Nanobody mutations against a bacterial Rrf2 family transcriptional regulator

This largely helical site on an Rrf2 family transcriptional regulator mixes acidic and basic side chains with nonpolar ones and exposed backbone. A binder must reconcile charge, packing and hydrogen bonding on one surface. All structures and binding outcomes here are computed, not measured.

Target: MRLLASTDLALRVLMYLAAQPPGPPVNVETLAAALGGQSRNHLHKIVQDLGALGMVRTMRGAGGGVLLAAPLDQVRVGELVRQLEGDQPIVECFRADGCCCTLIGNCRLSGFIHTAREEFYRSLDRHSVADCLPARRSALP

Starting nanobody, the first running best: QVQLQESGGGLVQPGGSLRLSCAASGTKRIILEMGWYRQAPGKERELVASITSSGRTNYAESVEGRFTISRDNVKNTLYLQMNSLKPEDTAMYYCRDGNSESWGQGTQVTVSS

Here is the predicted structure of the unmutated complex.
Amino acid sequence: MRLLASTDLALRVLMYLAAQPPGPPVNVETLAAALGGQSRNHLHKIVQDLGALGMVRTMRGAGGGVLLAAPLDQVRVGELVRQLEGDQPIVECFRADGCCCTLIGNCRLSGFIHTAREEFYRSLDRHSVADCLPARRSALP
Amino acid sequence: QVQLQESGGGLVQPGGSLRLSCAASGTKRIILEMGWYRQAPGKERELVASITSSGRTNYAESVEGRFTISRDNVKNTLYLQMNSLKPEDTAMYYCRDGNSESWGQGTQVTVSS
């Protein structure tokens, strides 16, 4: 299973925002530079998708930008990835040109792949987005 | 393990209204998307409406303008206001957590004179 590049970028946006000290919104140009010079148009789309999921909030105007809007320790990694990936079919069984499922009435492969996809998300759901952040301070007595 | 419980179904005349509710319990995670689905006899289950934790909605074309989905994140409750009901809206209505294979037991909506 290959994740969309947009999903990977969305997760990196959240990690970057979470790593910032409390302060003003992070503008999209700063995000683009920090994340390896990403396209502004692509990053705007990512921010819109994250906003629709309640992960970030955007501020317009001078001094505007992007802020975290959710407590990341309450956000499951698998749930977030599932939403960012959308309704992407892994198996093209219902395409207009048909597939083996149409010919034999009940595609077992589609069922096996569905189960494997659910296990992938379930495994990721053992962790919150907060668990992906850098380890706390290494200093111990 | 989210548990979902639907309510508010019933018998109503064409043109009438119903308000469905779905209580989600058993989790403290933010549920990123919830939705209402329906299944008429002999038909496949279909999406009616969905809503994200930020309130962004999506509606099936057949119900757009007549149904309104909403959610209360404090009570963790999903709603469906159904207006201008038609006989074609007769179905078992199910609540779903978008990150789970869990369904509620469903609530029957019957539109008939």

Numbering is sequential along each chain, not by an antibody scheme. All mutations are in the nanobody.

1. Q: Thr52 hydrogen-bonds to target Ala52, Asp97 lies near like-charged target Glu79, and Gly98 grazes target Arg82 and Gln83. Do p.Thr52Ser, p.Asp97Arg and p.Gly98Leu compromise predicted recognition?
A: Yes, severely, with no reliable pose. Arginine looks complementary to Glu79, but the added bulk in CDR3 may not fit.

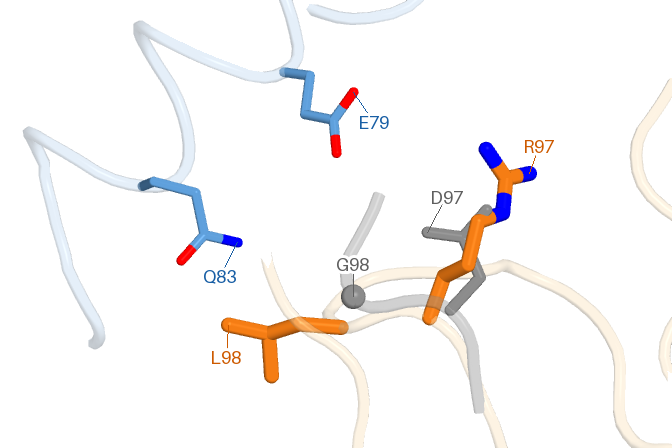
Mutations p.Gly98Leu and p.Asp97Arg on the earlier pose near target Glu79 and Gln83, with old side chains gray, new ones orange and target residues blue. Here and below, any dashes link polar atoms that lie close in one sampled model; only those that persist from model to model count as bonds in the text.

2. Q: Leu32 nestles against target Glu79, Leu80 and Gln83, while Arg56 touches target Ala52. Should p.Leu32Asn with p.Arg56Met be considered a gain-of-binding variant?
A: No, it loses much predicted binding and has no credible placement. Polar asparagine may suit the Leu80 surface poorly.

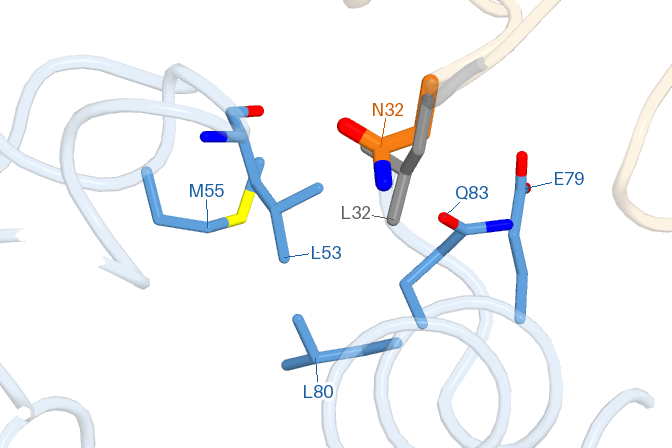
Mutation p.Leu32Asn on the earlier pose near target Glu79, Leu80 and Gln83.

3. Q: Ile31 and Glu33 skim target Glu79, and Asn99 hydrogen-bonds to target Arg82 and Asp125. Which direction does predicted binding move with p.Ile31Phe, p.Glu33Phe and p.Asn99Pro?
A: Sharply downward, leaving the pose uncertain. Proline lacks asparagine's hydrogen-bonding amide, and the new rings may crowd the interface.

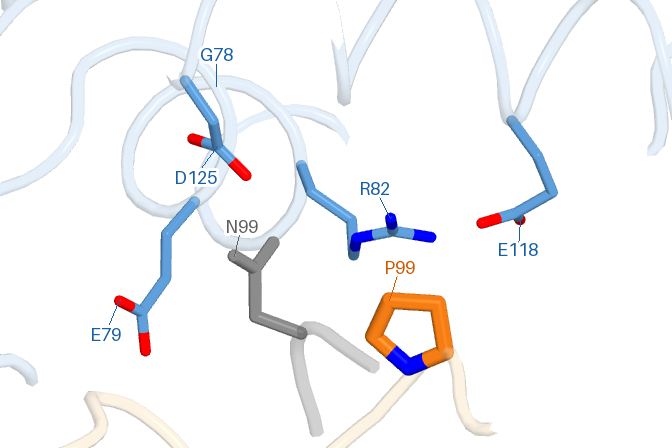
Mutation p.Asn99Pro on the earlier pose near target Arg82 and Asp125.

4. Q: Arg29 forms a salt bridge with target Glu79, Ile30 pairs backbones with target Gln74, and Ser54 hydrogen-bonds to the backbone of target Gly51 and Ala52. What do p.Arg29Lys, p.Ile30Pro and p.Ser54Gly do to predicted affinity?
A: They reduce it greatly, and no dependable complex emerges. Proline has no backbone NH and may disrupt the Gln74 pairing.

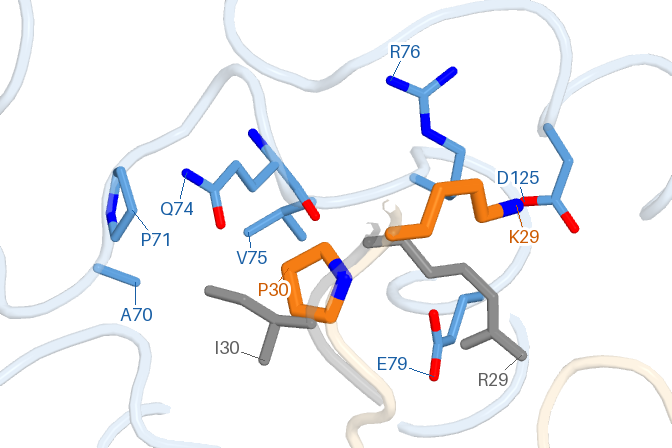
Mutations p.Ile30Pro and p.Arg29Lys on the earlier pose near target Gln74 and Glu79.

5. Q: Ile31 brushes target Glu79, and Ser53 hydrogen-bonds to the backbone of target Leu53. Do p.Ile31Tyr and p.Ser53Glu compromise modelled recognition?
A: Yes, badly, with the placement unresolved. Tyrosine may be too large, or a carboxylate unwelcome beside leucine.

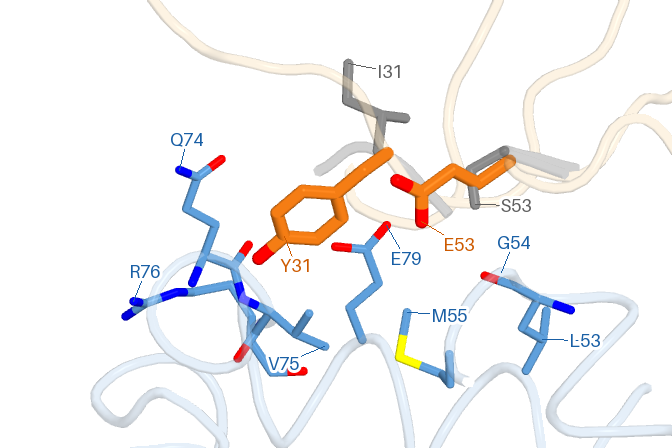
Mutations p.Ile31Tyr and p.Ser53Glu on the earlier pose near target Glu79 and Leu53.

6. Q: Leu32 contacts target Leu80, and Thr52 bonds to target Ala52's backbone. Is p.Leu32Val with p.Thr52Gly a gain-of-binding variant?
A: No, predicted binding falls steeply, without a trustworthy pose. Valine shortens the reach and glycine removes a hydroxyl, so either could be responsible.

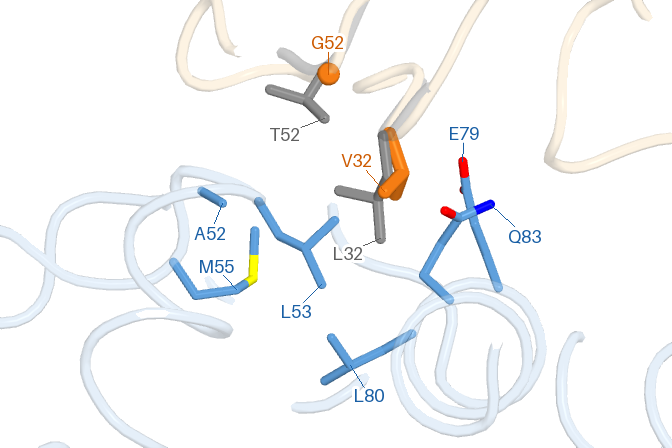
Mutations p.Leu32Val and p.Thr52Gly on the earlier pose near target Leu80 and Ala52.

7. Q: Arg29 pairs with target Glu79, and Asn99 links target Arg82 and Asp125. Which way does computed binding move with p.Arg29Tyr and p.Asn99Ser?
A: Far downward, with no convincing arrangement. Tyrosine cannot form the salt bridge, and serine may be too short to replace asparagine.

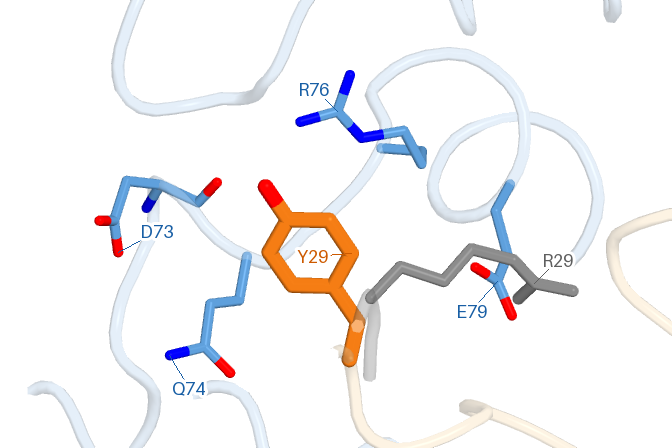
Mutation p.Arg29Tyr on the earlier pose near target Arg76 and Glu79.

8. Q: Ile30 rests against target Pro71 and Gln74, Ser54 bonds to target Gly51 and Ala52, and Arg56 touches the same alanine. What do p.Ile30Thr, p.Ser54Ala and p.Arg56Lys do to predicted affinity?
A: They raise it, making this the running best. Thr30 keeps the backbone bond to Gln74 but loses the packing. Ala54 gives up serine's hydrogen bonds and, like Lys56, lies against Ala52. A small nonpolar contact may suit that spot, though no mutation is tested alone.

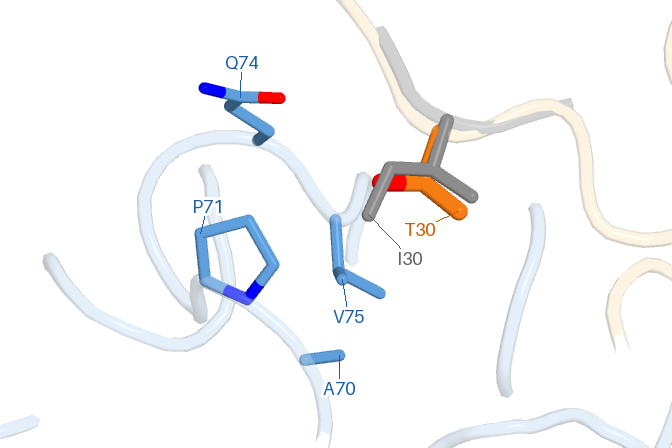
Mutation p.Ile30Thr near target Pro71 and Gln74.

9. Q: Lys28 grazes target Gln74, Thr30 bonds to its backbone, and Arg29 pairs with target Glu79. Do p.Lys28Ser, p.Arg29Gln and p.Thr30Arg compromise predicted recognition?
A: Yes, heavily, and the pose is indeterminate. Moving arginine one position along apparently fails to replace the salt bridge.

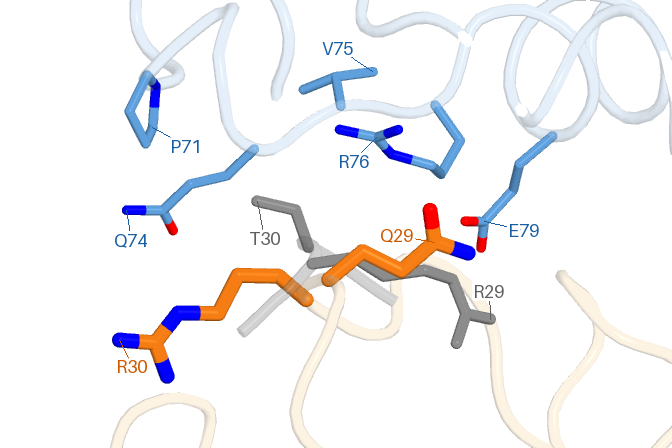
Mutations p.Thr30Arg and p.Arg29Gln on the earlier pose near target Gln74 and Glu79.

10. Q: Arg29 pairs with target Glu79, Asp97 sits near that acid, and Glu33 now hydrogen-bonds to target Gln83. Should p.Arg29Lys, p.Glu33Gln and p.Asp97Asn be expected to gain binding?
A: No, the predicted loss is large, and no firm pose results. Although removing acids should ease repulsion, lysine may not reproduce arginine's geometry.

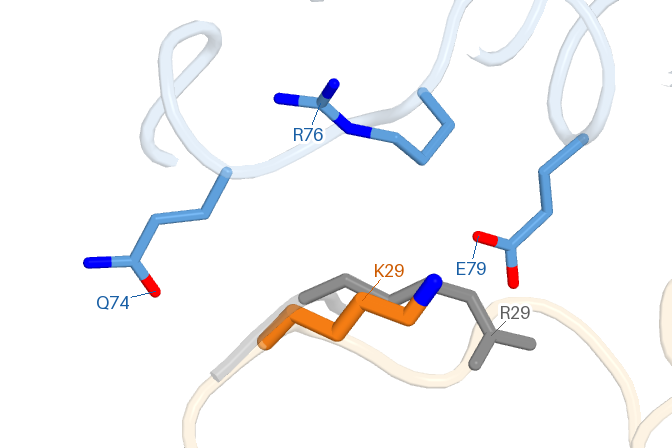
Mutation p.Arg29Lys near target Arg76 and Glu79.

11. Q: Ile31 only skirts target Glu79, while Ser53 bonds to target Leu53. Which direction does modelled binding move with p.Ile31Gln and p.Ser53Thr?
A: Steeply downward, with the placement in doubt. The contacts do not explain this, since threonine keeps a hydroxyl.

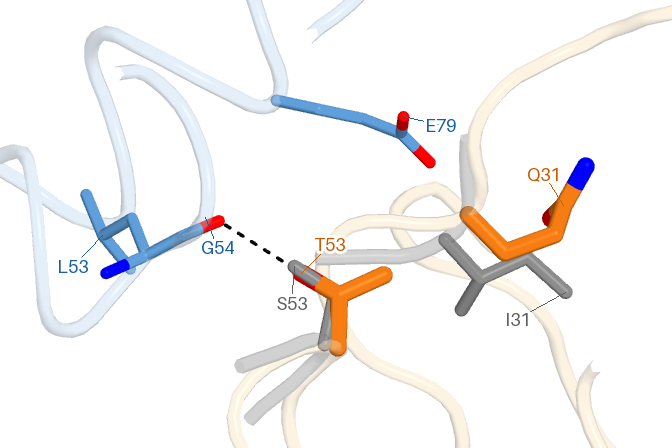
Mutations p.Ser53Thr and p.Ile31Gln near target Leu53 and Glu79.

12. Q: Lys28 lightly touches target Gln74, and Ala54 sits against target Ala52. What do p.Lys28Ile and p.Ala54Val do to predicted affinity?
A: They cut it sharply, leaving no settled pose. Branched valine may be too bulky so near the target's backbone.

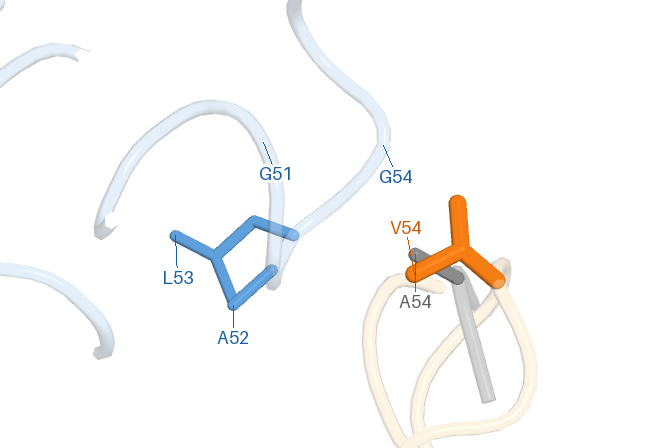
Mutation p.Ala54Val near target Gly51 and Ala52.

13. Q: Leu32 meets target Leu80, and Ser53 bonds to target Leu53. Do p.Leu32Ile and p.Ser53Ile compromise computed recognition?
A: Yes, greatly, with no reliable placement. Both mutations add branching beside the backbone, so shape may matter more than hydrophobicity.

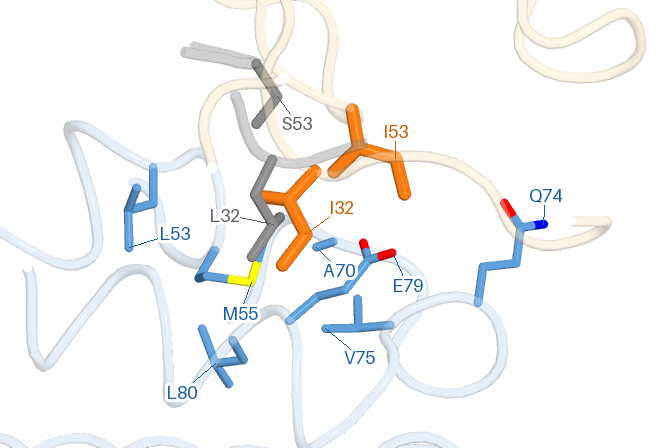
Mutations p.Leu32Ile and p.Ser53Ile near target Leu80 and Leu53.

14. Q: Thr30 and Ser53 hydrogen-bond to the backbones of target Gln74 and Leu53, respectively. Is p.Thr30Ile with p.Ser53Gln a gain-of-binding variant?
A: Yes, it gains predicted binding and becomes the running best. Ile30 restores packing against target Pro71 and Gln74 while keeping its backbone bond. Gln53 trades serine's hydrogen bond for packing against Leu53, and Ala54 gains a backbone bond to target Ala52. Both loops may fit more snugly.

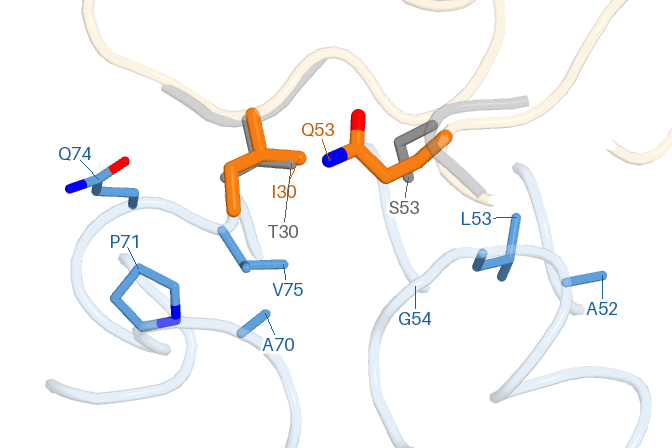
Mutations p.Thr30Ile and p.Ser53Gln near target Pro71, Gln74 and Leu53.

15. Q: Arg29 pairs with target Glu79, Ile30 bonds to target Gln74, and Gly98 brushes target Arg82. Which way does predicted binding move with p.Arg29His, p.Ile30Pro and p.Gly98Phe?
A: Far downward, without a credible complex. Mostly neutral histidine, rigid proline and bulky phenylalanine could each disturb the interface.

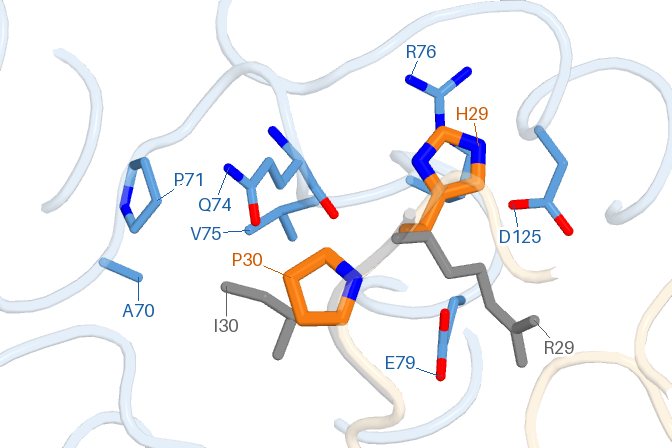
Mutations p.Ile30Pro and p.Arg29His on the earlier pose near target Gln74 and Glu79.

The overall best is variant 14: QVQLQESGGGLVQPGGSLRLSCAASGTKRIILEMGWYRQAPGKERELVASITQAGKTNYAESVEGRFTISRDNVKNTLYLQMNSLKPEDTAMYYCRDGNSESWGQGTQVTVSS

It differs from the start by p.Ser53Gln, p.Ser54Ala and p.Arg56Lys, all in CDR2. Its predicted binding is far better, though confidence in the interface is moderate.

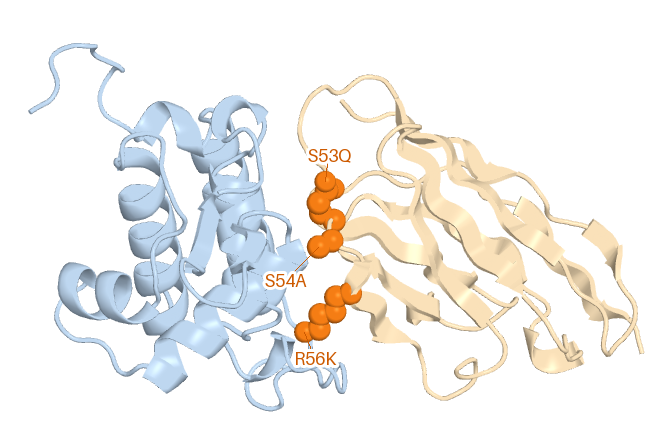
The final complex, with target pale blue, binder pale orange and side chains that differ from the start as orange spheres.

In CDR1, the predictions favor Arg29 for the salt bridge to target Glu79, Ile30 for packing and backbone pairing at target Pro71 and Gln74, Leu32 against target Leu80, and Glu33 bonding to target Gln83. In CDR2, they favor Thr52's hydroxyl, small Ala54 and Lys56 around target Ala52, with neutral, flexible Gln53 against target Leu53. In CDR3, they favor Asn99's amide linking target Arg82 and Asp125, while Glu101 pairs with target Arg122.

Because mutations always come in groups, the warnings are tentative. The predictions disfavor replacing binder Arg29, Ile31 or Leu32, and placing proline at 30 or 99, branching beside the backbone at 53 or 54, or bulk at 98.